Designing a minibinder against a MarR family transcriptional regulator

The target was a DNA-binding MarR family transcriptional regulator from Phyllobacteriaceae.

Target sequence: MTSAESSPPSDSQSDEAEALRKLSVPDIEDIIGYKLRLAQLLVFQDFLETFSELRLRPAEFSVLVLIARSPGLKQTEVAERLGIKRANFVALMDGLERRGLAERRKSANDKRSHSLHLTPEGHRFAERMLAIWKTHEQRFVDRLGGREARDKLIELLDRLLDTEHKSTSSR

Starting binder, the first working design: MKTLKELLREFLELMRPVVENASPATEPLFIQIANSFLTASDSILAGDEPYDEEVEEIQDEFMELVVEWFRKRREREAAQ

Computed backbone of the complex, before any changes:
Amino acid sequence: MTSAESSPPSDSQSDEAEALRKLSVPDIEDIIGYKLRLAQLLVFQDFLETFSELRLRPAEFSVLVLIARSPGLKQTEVAERLGIKRANFVALMDGLERRGLAERRKSANDKRSHSLHLTPEGHRFAERMLAIWKTHEQRFVDRLGGREARDKLIELLDRLLDTEHKSTSSR
Amino acid sequence: MKTLKELLREFLELMRPVVENASPATEPLFIQIANSFLTASDSILAGDEPYDEEVEEIQDEFMELVVEWFRKRREREAAQ
């Protein structure tokens, strides 16, 4: 004989569910956090599709950009700026060197340390990478309705990140 | 305790049916799994666990699923 405990509903949970409905729960698409997460994934997905032909991982992209902007930075400086543990950064650099894109050279000021440089092939690759990135960015400008809209979005995101409140009250 | 590699593999397997059944109803779950994966994935490079070829393969498969999700989303919107 099975008992009559076949799951009577809890009156306190039913009361809690009713209270939640009375709070006028917003549509999830009207919540800033939801919208930001979806938008971030949409932009990131487009980035991944755009860069798939280059077979380039996000960490490799970041390393190449930093070296291109600041040739001669030491390996430790680049790893620290990117938040990458030394052993993992060495592995990333080994991969970039195998592809012929980057190289380590002995530092002119400290022969026991290495500075990072793009090879000639690495320079050509970085130029192509940045050109593709600019096309990718232009698609977002177009989706937003133009540069003015894009600049407004950046301004609003800066406000959300509390950057403007720390500088001065110039509004 | 699970390694970060094992955790990434679990997120990959959770994502497969979400993308296979992509719809407006599964979108919140897709977002949650994707952001959790990306957070864990970024932690490997900063952490003590080795970043190896198997981790790269898991990341590649997961990113293909993300691309596929948005492809299906575009198809749904175009059919409306």
């Amino acid at each position: 004989m099975t008992s009559a405990e076949s799951s009577p509903p809890s009156d306190s949970q039913s009361d809690e569910a009713e209270a939640l409905r009375k709070l006028s729960v917003p549509d999830i698409e009207d919540i800033i956090g939801y919208k930001l997460r979806l938008a971030q994934l949409l932009v990131f997905q487009d980035f991944l599709e755009t860069f798939s032909e280059l077979r380039l991982r996000p960490a490799e992209f970041s390393v190449l950009v930093l070296i291109a902007r600041s040739p001669g930075l030491k390996q430790t400086e680049v790893a620290e700026r990117l938040g990458i543990k030394r052993a993992n950064f060495v592995a990333l650099m080994d991969g970039l060197e195998r592809r012929g894109l980057a190289e380590r050279r002995k530092s002119a000021n400290d022969k026991r340390s290495h500075s990072l440089h793009l090879t000639p092939e690495g320079h050509r690759f970085a130029e192509r990478m940045l050109a593709i990135w600019k096309t990718h960015e232009q698609r977002f400008v177009d989706r937003l309705g133009g540069r003015e809209a894009r600049d407004k979005l950046i301004e609003l995101l800066d406000r959300l990140l509390d950057t403007e409140h720390k500088s001065t009250s110039s509004r | 305790m699970k390694t970060l590699k094992e955790l990434l593999r679990e997120f990959l397997e959770l994502m497969r049916p979400v993308v296979e059944n992509a719809s407006p109803a599964t979108e919140p779950l897709f977002i949650q799994i994707a952001n959790s994966f990306l957070t864990a994935s970024d932690s490997i490079l900063a952490g003590d666990e080795p970043y190896d070829e198997e981790v790269e393969e898991i990341q590649d498969e997961f990113m293909e699923l993300v691309v596929e999700w948005f492809r299906k989303r575009r198809e749904r919107e175009a059919a409306q």

All structures and binding effects here were computed, and none was measured.

1. With Y51N in place, the binder was predicted to outperform the starting design. The tyrosine version had found no reliable position on the target, whereas N51, in a binder loop, made a backbone hydrogen bond to target N88. The smaller residue may have helped the loop settle. The swap was kept.

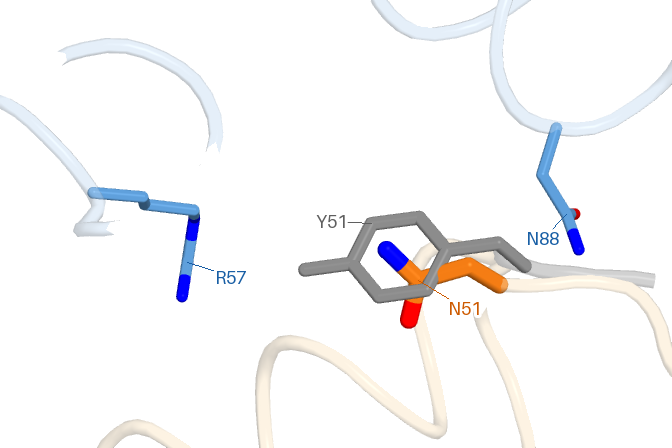
Y51N near target R57 and N88, with the old side chain gray, the new one orange and target residues blue. Here and below, any dashes link polar atoms that lie close in one sampled model; the discussion ignores those that don't recur across predictions.

2. I31Q and L38Q together seemed to enhance predicted affinity, and the binder shifted position. On its second helix, I31 had rested against target Y34, R37, L38 and L41, while Q31 lay against Q45. Residue 38 kept target F44 and added P58. The binder also lost contact with target I28, and its Q59 reached target R57. Removing hydrophobic side chains may have favored this new seating, though neither swap was tested alone. Both were carried forward.

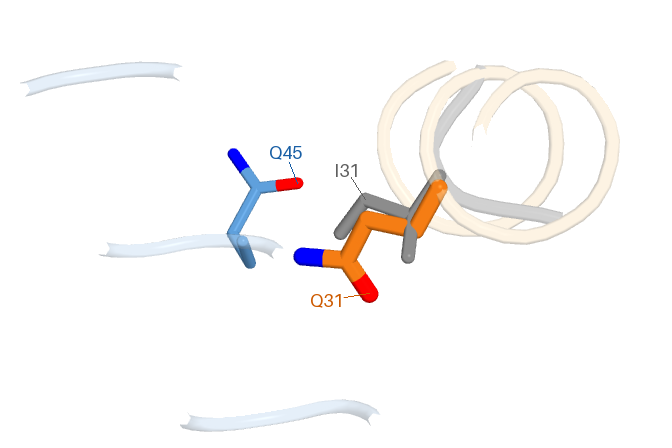
I31Q beside target Q45, with the old binder laid onto the new pose.

3. Against the working design, A34T came out far better in the prediction. Alanine had only grazed target F44 and L48. Threonine packed against L48 and hydrogen-bonded to target Q45, and binder N35 switched its hydrogen bond from target Q40 to Q45. With a methyl and a hydroxyl, threonine probably suited a spot where greasy and polar groups sit side by side. It stayed.

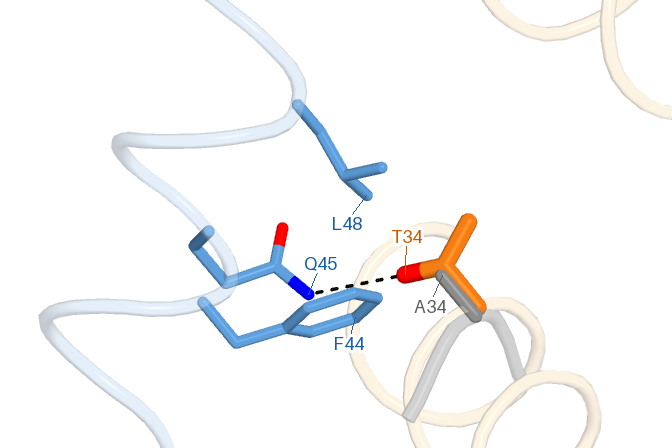
A34T with target F44, Q45 and L48.

4. For F30L, A46F, P50E and V67G, the call was much weaker predicted binding, with no dependable pose. Binder V67 had packed against target S52 and R55, while the other three had only brushed the target. Glycine can destabilize a helix, and phenylalanine may have been crowded near target G83 and K85, but the causes could not be separated. The variant was dropped.

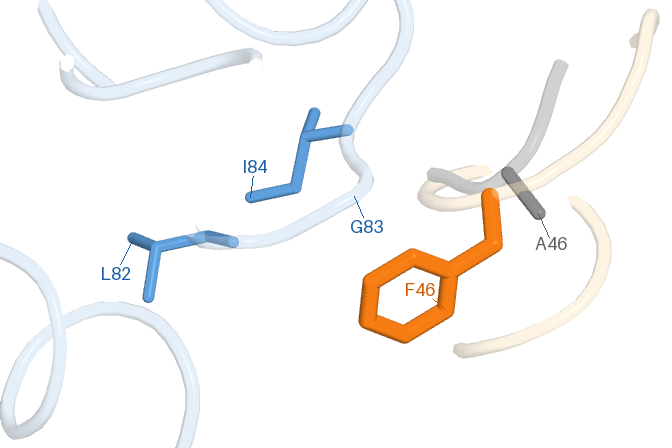
A46F with target L82, G83 and I84.

5. Giving the binder L4N led to a large predicted loss of binding and left its placement uncertain. L4, on the first helix, had made no lasting target contact, so the interface offered no explanation. The leucine may have supported the binder's own fold, and it was retained.

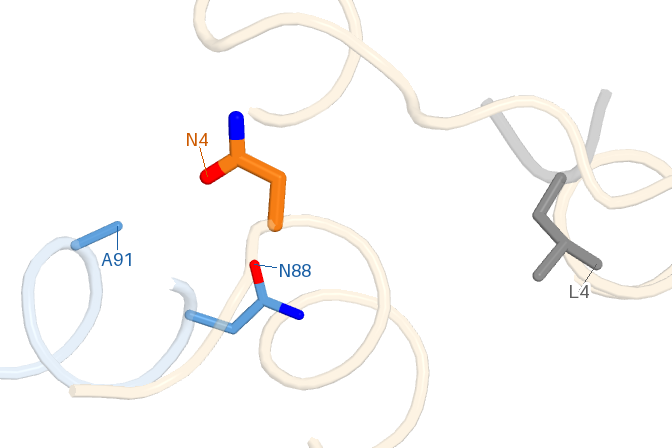
L4N with target N88 and A91, the variant laid onto the earlier design's pose.

6. With E64S and R73P, the binder fell far below the working design in the prediction. Both sat on its third helix, where E64 had formed a salt bridge with target R55, and R73 with target E49. The variant no longer docked convincingly. Lost charge pairing, a helix disrupted by proline, or both could have been responsible. Neither swap was kept.

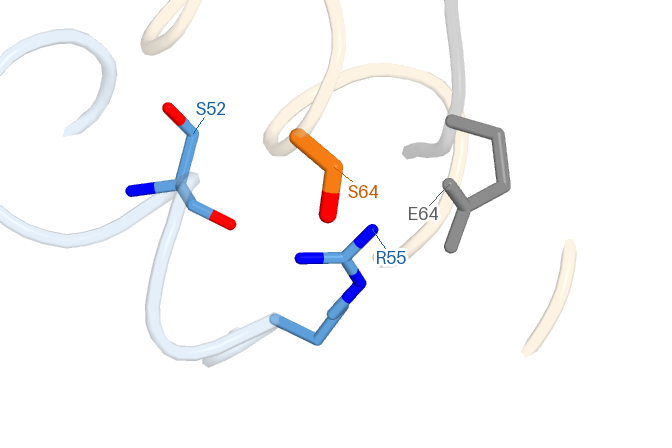
E64S with target S52 and R55, the variant laid onto the earlier design's pose.

7. Q31Y, Q59K, E64L and F70M appeared to diminish predicted affinity sharply. Y31 added contact with target L41, and K59 still lay against target R57, now placing like charges together. L64 gave up the salt bridge to target R55, and M70 held target E49 but lost L48. Binder T34 also left L48, and N35 lost its hydrogen bond to target Q45. The damage may have been cumulative, and the set was discarded.

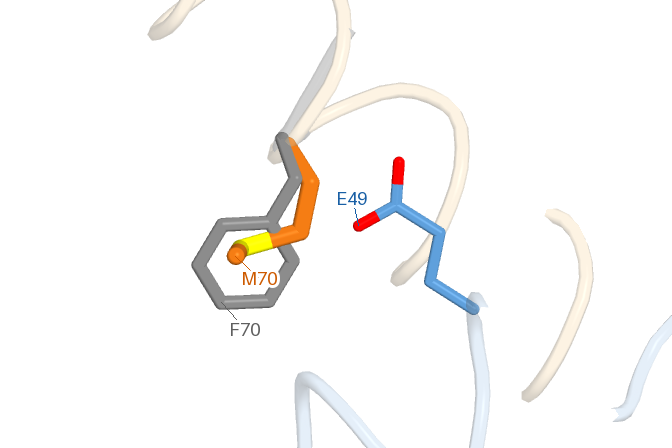
F70M beside target E49, with the old binder laid onto the new pose.

8. Compared with the working design, E49Q with V67D was computed to be far worse. Binder residue 49 kept its backbone hydrogen bond to target N88. Where valine had simply packed, D67 hydrogen-bonded to target S52 and formed a salt bridge with R55, while binder M63 lost S52. The new bonds may not have repaid the cost of stripping water from aspartate, also a poor helix former, though E49Q could have contributed. Both were dropped.

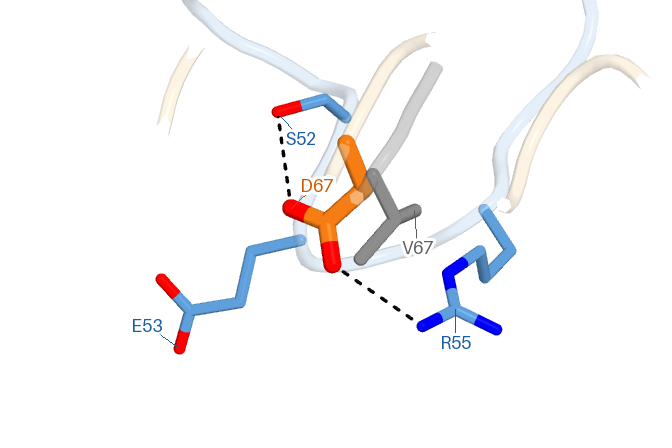
V67D with target S52, E53 and R55.

9. Predicted binding was greatly weakened by L45Y and F70W. Y45 preserved leucine's packing on target I84 and its backbone bond with K85, and added A59. W70 touched target L48 and E49 as phenylalanine had, but binder R73 lost its salt bridge to E49. The larger rings may have strained an already close fit. The working design stood.

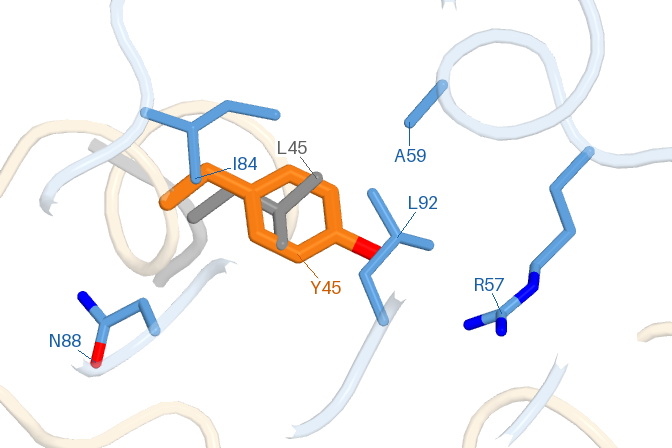
L45Y with target R57, A59, I84, N88 and L92.

10. Introducing S43L and N51Y produced essentially no change in predicted binding. Binder residue 43 stayed clear of the target. Y51 kept the backbone bond and packing with target N88 and reached A91, but lost asparagine's hydrogen bond to the N88 backbone. Salt bridges appeared from binder D48 to target K85 and from binder D60 to target R57. Asparagine's early advantage perhaps mattered less once the rest of the interface was established. Neither swap was adopted.

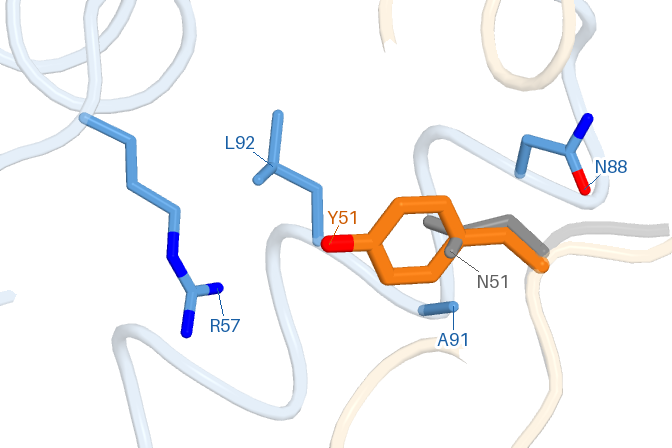
N51Y with target R57, N88, A91 and L92.

11. Carrying L45Y and R74N, the binder was predicted to underperform the working design. Y45 again held target I84 and K85 and reached A59, this time also hydrogen-bonding to R57. N74 lost arginine's salt bridge with target E53. That loss was a plausible cause, but tyrosine had now featured in two weaker variants and could not be cleared. The pair was set aside.

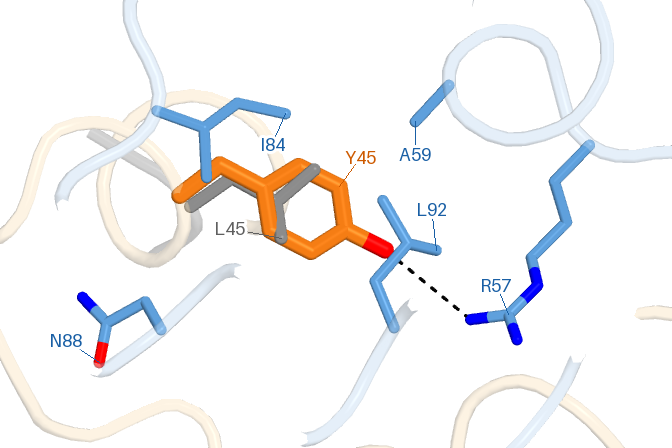
L45Y, from the variant with R74N, with target R57, A59, I84, N88 and L92.

12. V67A seemed to leave predicted affinity intact. Alanine packed against target S52 and R55 as valine had, suggesting that a methyl group sufficed. Binder M63 lost S52, while the salt bridges from binder D48 and D60 reappeared without evident benefit. Valine remained in the working design.

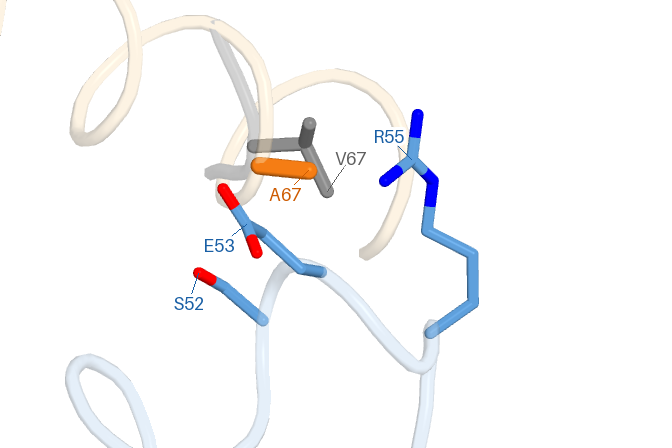
V67A with target S52, E53 and R55.

13. Set against the working design, L8M, V18L, T39E and V67A gave better predicted binding. The first three made no persistent target contact before or after, and A67 still met target S52 and R55. Binder E64 and R74 gained packing against their salt-bridge partners, target R55 and E53. Since V67A alone had been neutral, the gain presumably involved the other swaps, perhaps through the binder's fold. All four were kept.

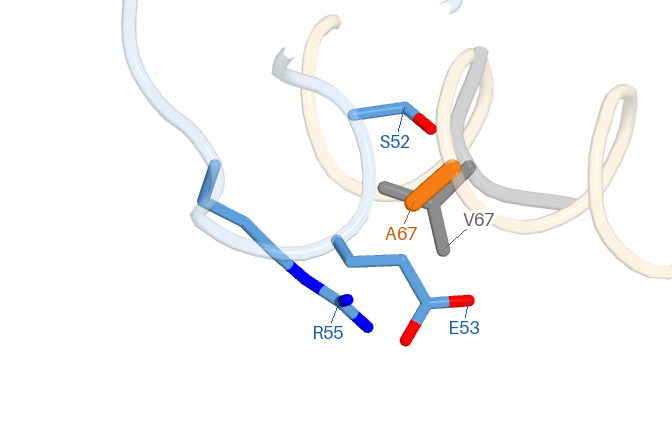
V67A, from the four-swap variant, with target S52, E53 and R55.

14. For L12A, predicted binding was about unchanged. Neither residue engaged the target from this position on the binder's first helix, which apparently tolerated a smaller side chain. The swap was not taken up.

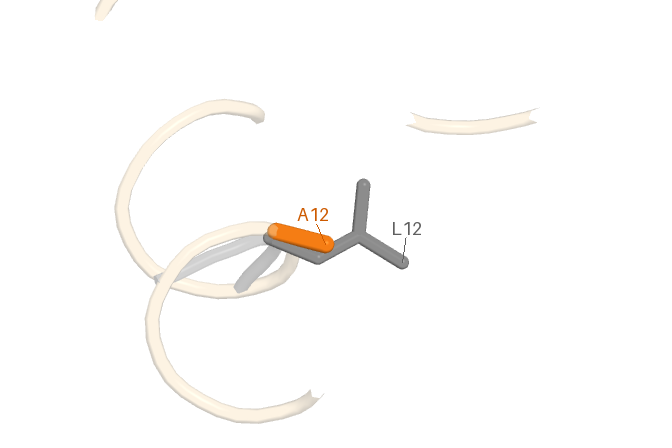
L12A, with no target residue close enough to draw.

15. Giving the binder F11Y and E53A brought a large loss of predicted binding. Neither position held a stable target contact in either form. Binder N51 lost its bond to the backbone of target N88, and binder E56 left target A91, although new backbone bonds formed to N88 and R57. These changes did not readily explain so large a drop, and a disturbed fold was one possibility. Both swaps were dropped.

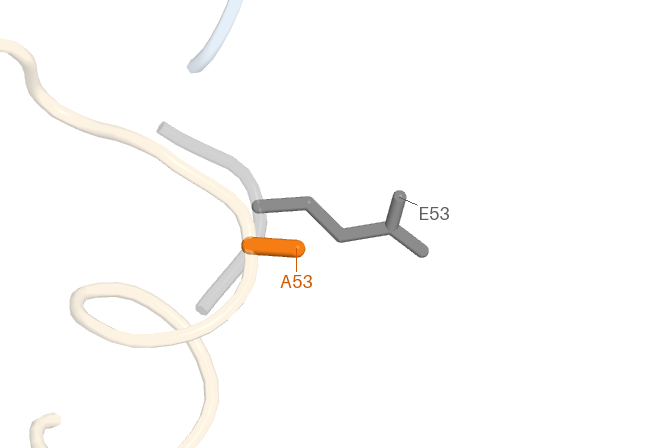
Binder E53A, with no target residue close enough to draw.

16. With L14K and A25T, the binder roughly matched the working design in the prediction. Both positions stayed off the target, and binder Q38 lost its contact with target P58 at no apparent cost. The working design was left as it was.

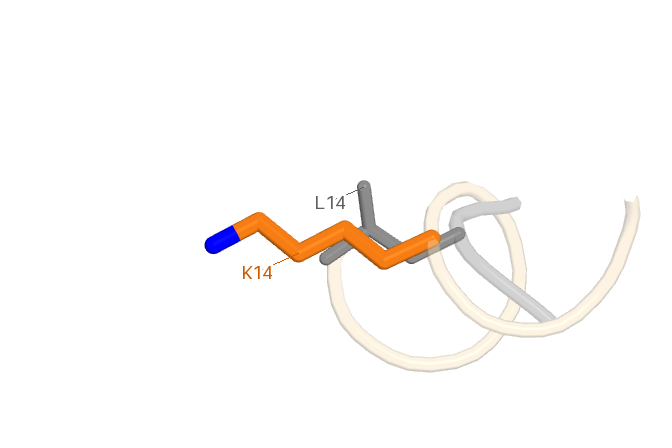
L14K, with no target residue close enough to draw.

The best design was variant 13, which carried L8M, V18L, I31Q, A34T, L38Q, T39E, Y51N and V67A. It had a confidently modelled interface and was predicted to bind far better than the start.

Final sequence: MKTLKELMREFLELMRPLVENASPATEPLFQQITNSFQEASDSILAGDEPNDEEVEEIQDEFMELVAEWFRKRREREAAQ

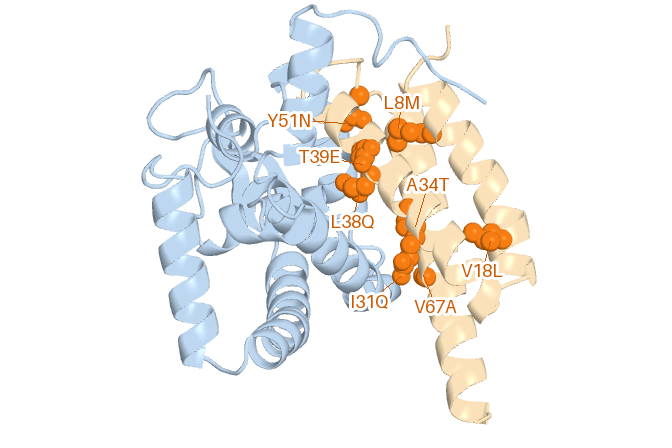
The final complex, with the target pale blue, the binder pale orange and side chains that differ from the start as orange spheres.

The predictions favored polar side chains that could also pack along the binder's second helix: Q31, T34 and N35 around target Q45, and Q38 against F44. Threonine at 34 was the clearest single gain. Binder L45 rested on target I84, while the backbone of this region bonded to K85 and N88, helped by the N51 side chain.

On the third helix, the favored design matched the target's charges, with binder E56 and D60 facing R57, E64 facing R55, R73 facing E49 and R74 facing E53. Binder M63 and F70 covered target L48, and position 67 suited a small nonpolar residue, alanine or valine.

The predictions argued against L4N and, less cleanly because the swaps came in groups, against removing salt bridges, enlarging residues 45, 46 or 70, placing aspartate or glycine at 67, putting proline in the third helix, or combining F11Y with E53A. Extra polar contacts did not assure a predicted gain, and residues away from the target could still matter greatly.